A binder for this site on protochlorophyllide oxidoreductase, from the Terrabacteria group, faces a mixed chemical problem. Aromatic and aliphatic side chains offer surface to bury, while the loops present backbone groups and arginines that need polar partners once water is displaced. All structures and outcomes here come from computational prediction, with nothing measured at the bench.

Target sequence: MRRTGNRSLVLTGATSGLGSALAQLLADSYSYQLIMLCRNESSREELISRFGEDDVHYMVCDLAVLASVREAAAELNDAVRAGDLGPIGSVVLNAAIHPGRRPGSAYGGLDSTMVTNLIAPHLLLALLSPSLGDEVRVVFVGSGAHDRQRWWTGLPQPTGLPLAQASLPGALGGPQAYVTSKRGTVELCRAYSERAPDDYAVLSYDPGIMPATGITRNMNWVSRWLFRAVLTKFENSDGFSTAERSADWLHGFLTGSDTPPGLAYAKIDHYLPWPTWSSTDDARVLFQEANEIASITADVVAPWWFGADPRQSG

Starting binder sequence: GAAELFFKLLGIIALVDAILDPDGDDDDDDDEDDTLEEKIFKKFIRDWQMMSMLVLSGSDDPDSY

This is the structural model for those sequences.
């Protein structure tokens, strides 16, 4: 396997689905020094049993707990500074939770879905920014769940509330917090690309529809059958994918020699036009709100994190 | 509109299924004032929304990170 130098790759959400398939490809290709962030010790032990201890660096980082994110980032930054890990060449923000009707209490007084899916990944990238090397590729795995044309999903529209208000416990129902968080990932990608060095590539990635989903213990077979019938009625098969197919494309994006676009939106295996609902102003507002909620300050991030905004350079 | 009628029809199917094979209470957020039919419909919508989120993200487990 060819190496891309001694650069490392940070991956969240490696235990199942897309993340597991991608982790396997990355581990087998030796293209990066792979760093897997695991929710807890049980997940870490599971990943060690699958991938072994010798070629992968494992670290517990609970994205529902902002303090855990700070501790993990500090440890990674120390390891990069010491030369124990290579400069970070890619960050794949894939972990997410899928709440029920009413989300559980968030750590620190914030909604757990908004923290896990949006605020914590943002904080992680911010805190890792001093350890990012050259030609970095950032992937934020999103979802088609916020797509208004998919009315058959029964999912609510994302909220228009300011992030701080949307993140208060009880401000949103669970599904609305989910779709809001996923829309926010698209907007944060725009904000990252606007500020990051010109040689960085930022990808908002929709893995497509994966019909072979896990089923909660509480879903009866009639509801599952009806759902699958409706799914196949309203979605073309070309919008369907598997974890392996989508991971293959992402692996190519992360390891390929072609220069990727600085900002891209992609689904399954091809680039798409940036969503028309997205605006630069909304992305800038969200980026600022996320920095405030996560208490991100200039002394802990790379200079470009706060210094890239042209409107503030005067 | 059409979406509301669609889910009403699916809700009728779910109600018939639940009467023939009741599953018990799986949703802690049910309103105390809800009728049996309302409880069944709310559970159906919750499960539908969960399946939607899972298939659109490629996740096998709603609680996995």
């Amino acid at each position: 396997m060819r190496r891309t130098g001694n650069r490392s790759l940070v991956l969240t959400g490696a235990t199942s689905g897309l993340g597991s398939a991608l982790a396997q490809l990355l581990a087998d290709s030796y293209s990066y020094q792979l760093i897997m962030l695991c929710r807890n010790e049980s997940s870490r032990e599971e990943l060690i049993s699958r991938f072994g201890e010798d070629d992968v660096h494992y670290m517990v980082c609970d994205l529902a707990v902002l303090a855990s994110v700070r501790e993990a980032a500090a440890e990674l930054n120390d390891a990069v500074r010491a030369g124990d890990l290579g400069p970070i060449g890619s960050v794949v923000l894939n972990a997410a939770i899928h709440p029920g009707r009413r989300p559980g209490s968030a750590y620190g007084g914030l909604d757990s879905t908004m923290v896990t899916n949006l605020i914590a990944p943002h904080l992680l990238l911010a805190l890792l920014s001093p350890s990012l090397g050259d030609e970095v590729r950032v992937v934020f795995v999103g979802s088609g769940a916020h797509d208004r044309q998919r009315w058959w999903t029964g999912l609510p529209q994302p909220t228009g509330l300011p992030l701080a208000q949307a993140s208060l416990p009880g401000a949103l129902g669970g599904p609305q917090a989910y779709v809001t968080s996923k829309r926010g990932t698209v907007e944060l990608c725009r904000a990252y690309s606007e500020r990051a060095p010109d040689d960085y590539a930022v990808l908002s990635y929709d893995p497509g529809i994966m019909p072979a989903t896990g089923i909660t213990r509480n879903m009866n077979w009639v509801s599952r059958w009806l759902f699958r019938a409706v799914l196949t009625k309203f979605e073309n098969s070309d919008g369907f994918s598997t974890a392996e197919r989508s991971a293959d494309w992402l692996h190519g994006f992360l390891t390929g020699s072609d220069t990727p676009p600085g900002l891209a939106y992609a689904k399954i295996d091809h680039y798409l036009p940036w969503p028309t609902w997205s605006s630069t102003d909304d992305a800038r507002v969200l980026f600022q709100e996320a920095n405030e909620i996560a208490s991100i300050t200039a002394d802990v991030v790379a200079p470009w994190w706060f210094g890239a905004d042209p409107r503030q350079s005067g | 509109g059409a979406a509301e009628l669609f889910f009403k029809l699916l809700g009728i199917i779910a109600l018939v299924d639940a009467i023939l094979d009741p599953d018990g209470d799986d949703d802690d957020d049910d309103d105390e004032d809800d009728t049996l039919e309302e409880k069944i419909f709310k559970k159906f919508i919750r499960d539908w929304q969960m399946m939607s989120m899972l298939v659109l993200s490629g996740s096998d487990d709603p609680d996995s990170y």

The 65-residue minibinder has two helices, an acidic connecting loop and a C-terminal tail. Each candidate mutates the best design so far and is compared with it; mutations carry forward only where stated.

## Candidate 1

With methionine 51 to glutamine and tyrosine 65 to glutamate, predicted binding is improved, and both mutations carry forward. Binder Gln51 leaves the patch around target Met219 and Phe227 to hydrogen-bond with the target's Ile215 backbone. Binder Glu65 trades the tyrosine's broader packing for a salt bridge with target Arg39. Either polar interaction could account for the gain.

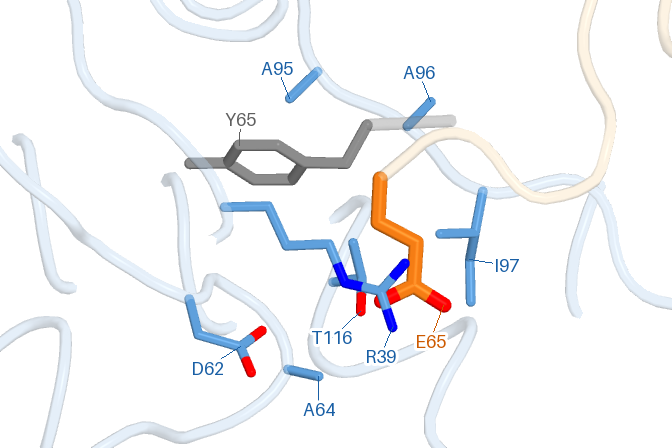
Tyrosine 65 to glutamate near target Arg39 and Thr116, with the old side chain gray, the new one orange and target residues blue. Throughout, dashed lines are the polar contacts of just the one model drawn; only those that persist from model to model count as bonds in the text.

## Candidate 2

Phenylalanine 6 to methionine with aspartate 17 to glycine lowers predicted affinity. Binder Phe6 fills a hydrophobic patch formed by target Ile209, Pro211, Leu231, Phe234 and Phe240; methionine retains only Phe234 and shifts toward target Trp151 and Trp152. Glycine forfeits hydrogen bonds to target Asn220 and Ser223 and may also destabilize the first helix.

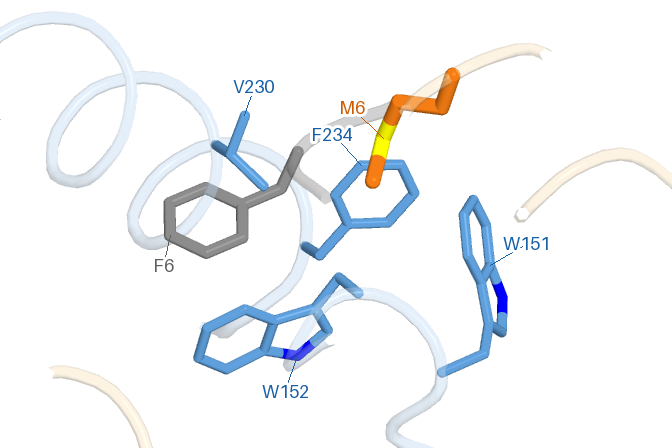
Phenylalanine 6 to methionine near target Trp151, Trp152 and Phe234, with the old binder laid onto the new pose.

## Candidate 3

The calculation disfavors glutamate 4 to valine with glutamine 49 to leucine. Binder residue 4 still rests against target Trp152. Leucine preserves packing with target Leu155 and Pro175 but cannot reproduce the glutamine's hydrogen bond to the target's Gly154 backbone, a plausible source of the loss.

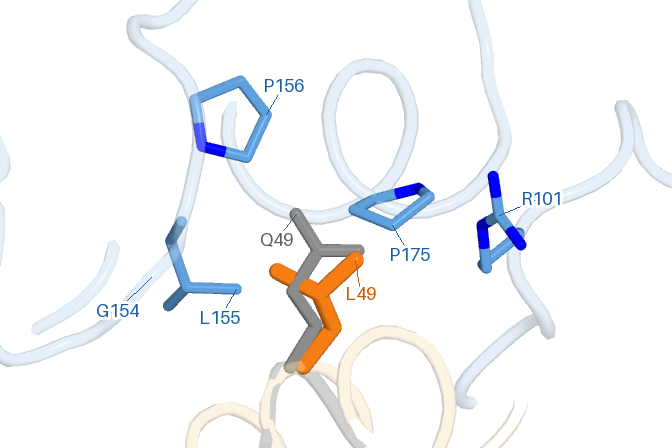
Glutamine 49 to leucine beside target Gly154, Leu155 and Pro175.

## Candidate 4

Serine 59 to glutamate and aspartate 60 to asparagine leave predicted binding essentially unchanged, so neither is kept. The hydrogen bond to target Ser16 passes from binder residue 60 to residue 59, suggesting that gain and loss roughly cancel.

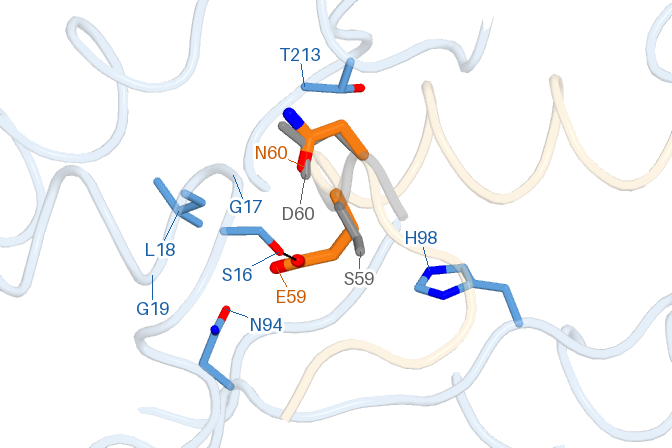
Serine 59 to glutamate and aspartate 60 to asparagine near target Ser16, His98 and Thr213.

## Candidate 5

The candidate carrying phenylalanine 6 to leucine and leucine 20 to phenylalanine is predicted to bind more weakly. The smaller binder Leu6 reaches target Phe234 and Phe240 but no longer Ile209, Pro211 or Leu231, probably underfilling the patch. Binder Phe20 finds no stable partner where leucine met target Asn220 and Val222.

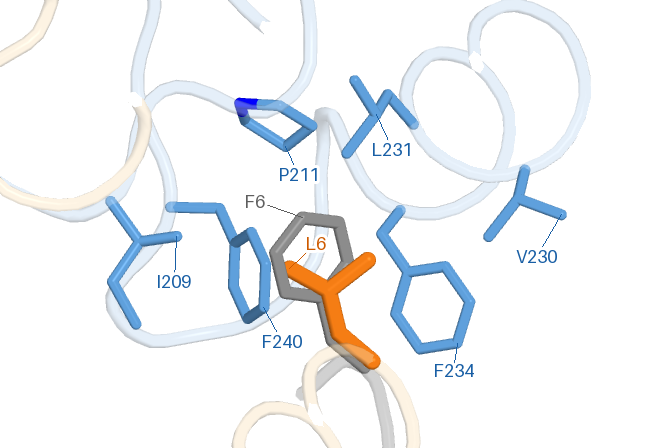
Phenylalanine 6 to leucine among target Ile209, Leu231, Phe234 and Phe240.

## Candidate 6

Valine 16 to phenylalanine with tryptophan 48 to asparagine is expected to reduce affinity sharply. The binder cannot be placed reliably, so only the former contacts offer clues. Binder Val16 merely grazes the target, whereas Trp48 covers target Trp152, Thr153 and Gly154, a surface that a small amide is unlikely to span.

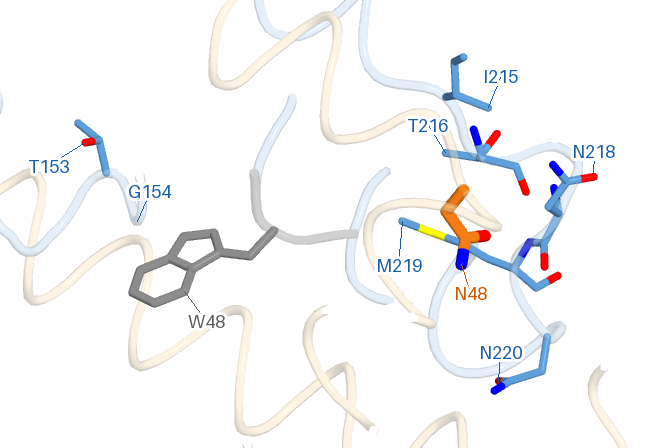
Tryptophan 48 to asparagine, laid onto the earlier pose, with target Thr153 and Gly154.

## Candidate 7

After phenylalanine 6 to leucine and methionine 53 to phenylalanine, predicted affinity is far lower, and no dependable pose emerges. Flexible binder Met53 fits among target Pro99, Leu155, Pro175 and Tyr178, where a rigid ring may clash. Candidate 5 shares the leucine mutation and suffers less, which casts suspicion on position 53 without isolating it.

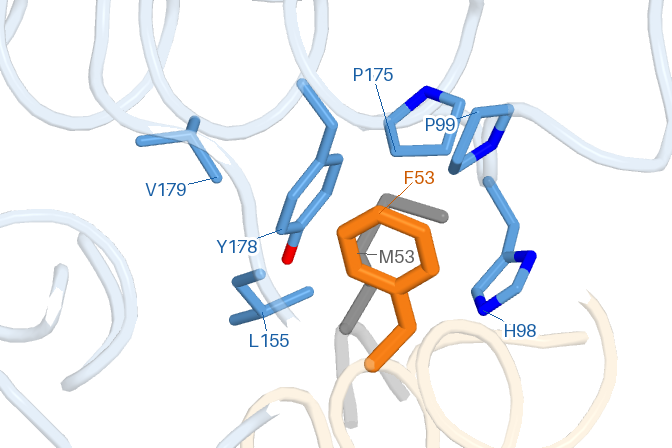
Methionine 53 to phenylalanine among target Pro99, Leu155, Pro175 and Tyr178.

## Candidate 8

With aspartate 61 to serine and glutamate 65 to glutamine, the candidate is predicted to bind more tightly and becomes the best design so far. Binder Gln65 gives up its salt bridge but hydrogen-bonds to the backbones of target Arg39 and Leu63, while binder Asp63 takes over pairing with that arginine. Binder residue 61 remains peripheral. Removing two negative charges may let the acidic tail settle more closely.

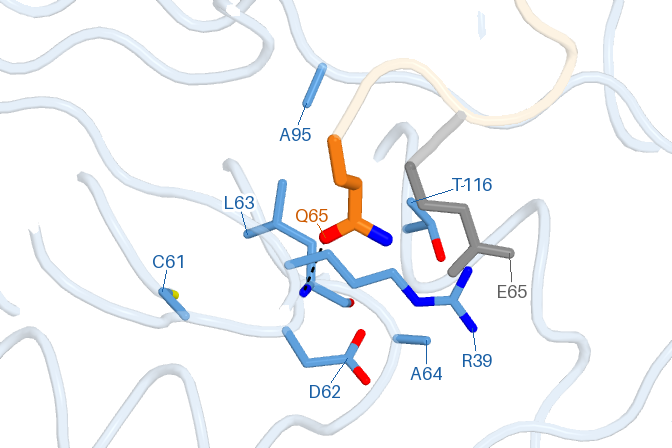
Glutamate 65 to glutamine beside target Arg39, Leu63 and Thr116.

## Candidate 9

Leucine 54 to valine with valine 55 to phenylalanine reduces predicted binding. Binder residue 54 loses target Ile215 and its backbone hydrogen bond to target Thr213. Binder Phe55 reaches target Phe227, but the first helix slides from target Leu231 toward Val230, perhaps displaced by the ring.

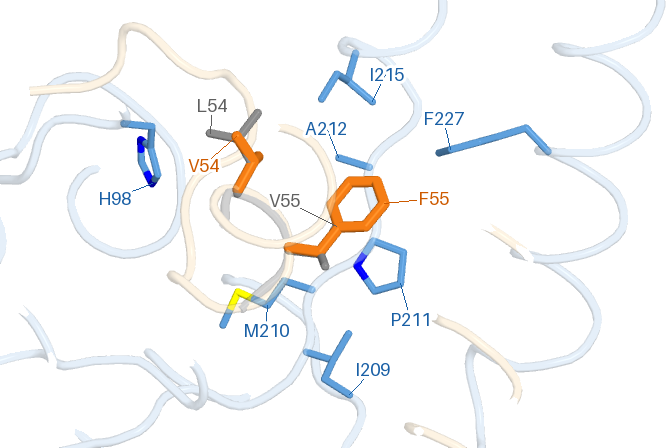
Leucine 54 to valine and valine 55 to phenylalanine near target His98, Met210, Ile215 and Phe227.

## Candidate 10

Alanine 2 to phenylalanine with glutamate 4 to aspartate is disfavored by the calculation. Local contacts do not explain this: binder Phe2 adds target Ser237, and binder Asp4 gains a salt bridge to target Arg150 and a hydrogen bond to Trp152. The cost may lie with binder Phe6, Leu9 and Leu10, which all leave target Leu231.

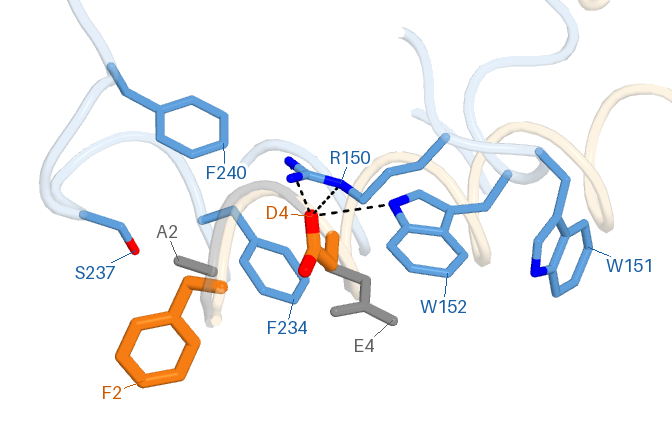
Alanine 2 to phenylalanine and glutamate 4 to aspartate near target Arg150, Trp152 and Phe234.

## Candidate 11

Valine 55 to arginine and glycine 58 to asparagine greatly reduce predicted binding, leaving the pose uncertain. Arginine would bring a long, charged side chain to where valine meets target Ile209, Met210 and Pro211. Binder Gly58 bonds backbone to backbone with target Leu18, an approach that may leave no room for a side chain.

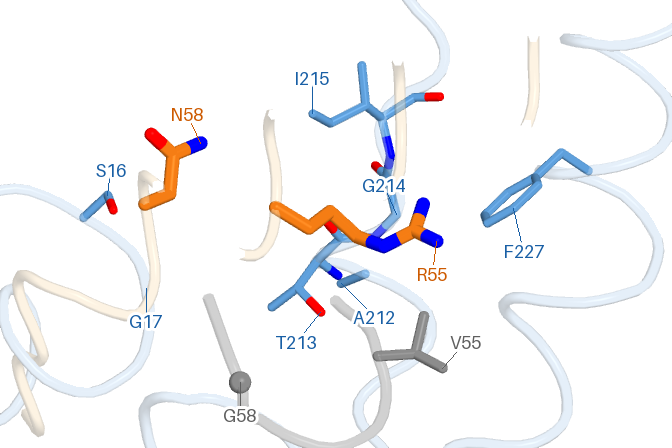
Valine 55 to arginine and glycine 58 to asparagine, laid onto the earlier pose, with target Ser16, Gly17 and Thr213.

## Candidate 12

For alanine 3 to leucine with serine 61 to histidine, predicted affinity is lower. Binder residue 3 switches from target Trp152 to Phe240, and binder Phe6 loses target Ile209 and Pro211. Because the histidine only brushes the target, crowding by leucine seems the likelier cause.

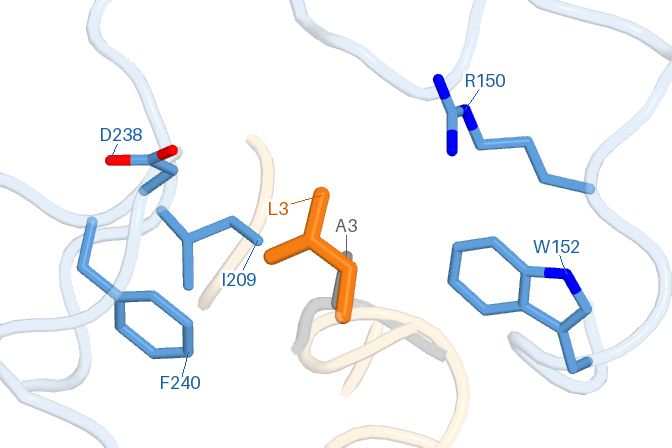
Alanine 3 to leucine near target Trp152, Ile209 and Phe240.

## Candidate 13

Leucine 54 to glutamate with serine 61 to threonine is expected to reduce affinity. Binder Glu54 replaces packing against target His98 with a hydrogen bond, which may not repay partial burial of its charge. The threonine makes little contact, and the first helix again loses packing against target Leu231.

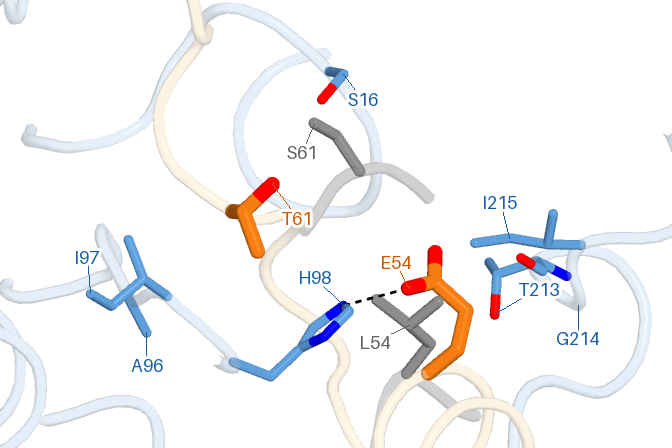
Leucine 54 to glutamate and serine 61 to threonine near target His98, Thr213 and Ile215.

## Candidate 14

Aspartate 17 to asparagine and glutamine 51 to valine give a candidate predicted to bind more weakly. Binder Asn17 bonds to target Asn220 but no longer to Ser223. Binder Val51 gains nonpolar contacts with target Met219 and Phe227 while losing the bond to the target's Ile215 backbone. The added packing apparently fails to compensate.

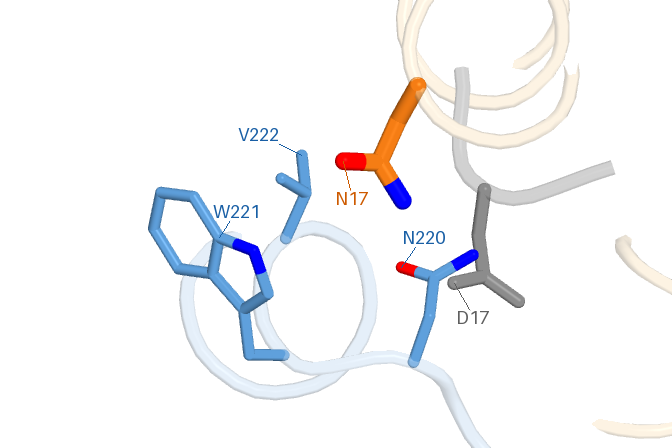
Aspartate 17 to asparagine near target Asn220 and Val222, with the old binder laid onto the new pose.

## Candidate 15

Phenylalanine 7 to asparagine with valine 55 to tyrosine is strongly disfavored by the calculation. Binder Asn7 keeps target Trp152 but loses Thr153 and Ile209. Binder Tyr55 retains the backbone bond to target Met210, yet the first helix shifts off target Leu231. Lost aromatic burial and added bulk may both contribute.

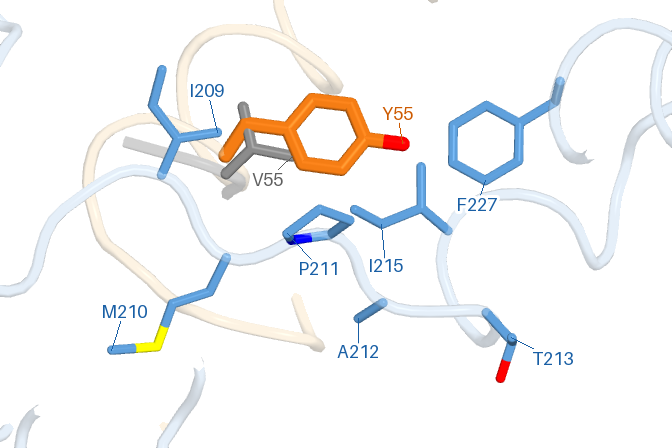
Valine 55 to tyrosine beside target Ile209, Met210 and Pro211.

## Candidate 16

With leucine 10 to glutamine and aspartate 29 to alanine, predicted affinity falls steeply, and the binder's placement is unresolved. Glutamine would put a polar group where leucine meets hydrophobic target Phe227 and Leu231. Alanine removes a negative charge beside target Arg102. Either could be responsible.

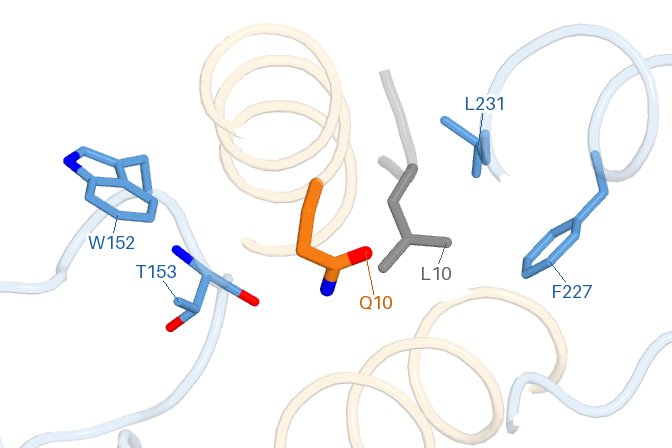
Leucine 10 to glutamine, laid onto the earlier pose, with target Phe227 and Leu231.

## The resulting interface

Candidate 8 is the best design overall, with a confidently modelled interface and much higher predicted affinity than the start. Its net mutations are methionine 51 to glutamine, aspartate 61 to serine and tyrosine 65 to glutamine.

Final binder sequence: GAAELFFKLLGIIALVDAILDPDGDDDDDDDEDDTLEEKIFKKFIRDWQMQSMLVLSGSDSPDSQ

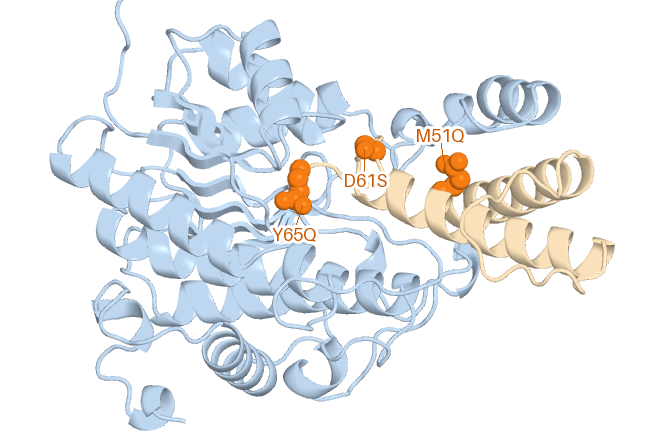
The final complex, with the target pale blue, the binder pale orange and side chains that differ from the start as orange spheres.

Because the mutations come in pairs, preferences at single positions are inferences. On the binder's first helix, the predictions favor aromatic Phe6 and Phe7 and aliphatic Leu10 against the target's hydrophobic surface around Trp152, Ile209 and Leu231. On the second, they favor broad Trp48, flexible Met53, nonpolar Leu54 and compact Val55.

Polar binder residues are favored where they meet target backbone, as Asp17, Gln49, Gln51 and Gln65 do, along with a tail that keeps Gly58 small and pairs Asp63 with target Arg39. The predictions argue against shrinking the aromatic anchors, placing charge at binder positions 54 or 55, and adding bulk at positions 2, 3 or 55, where new contacts accompany lost packing against target Leu231.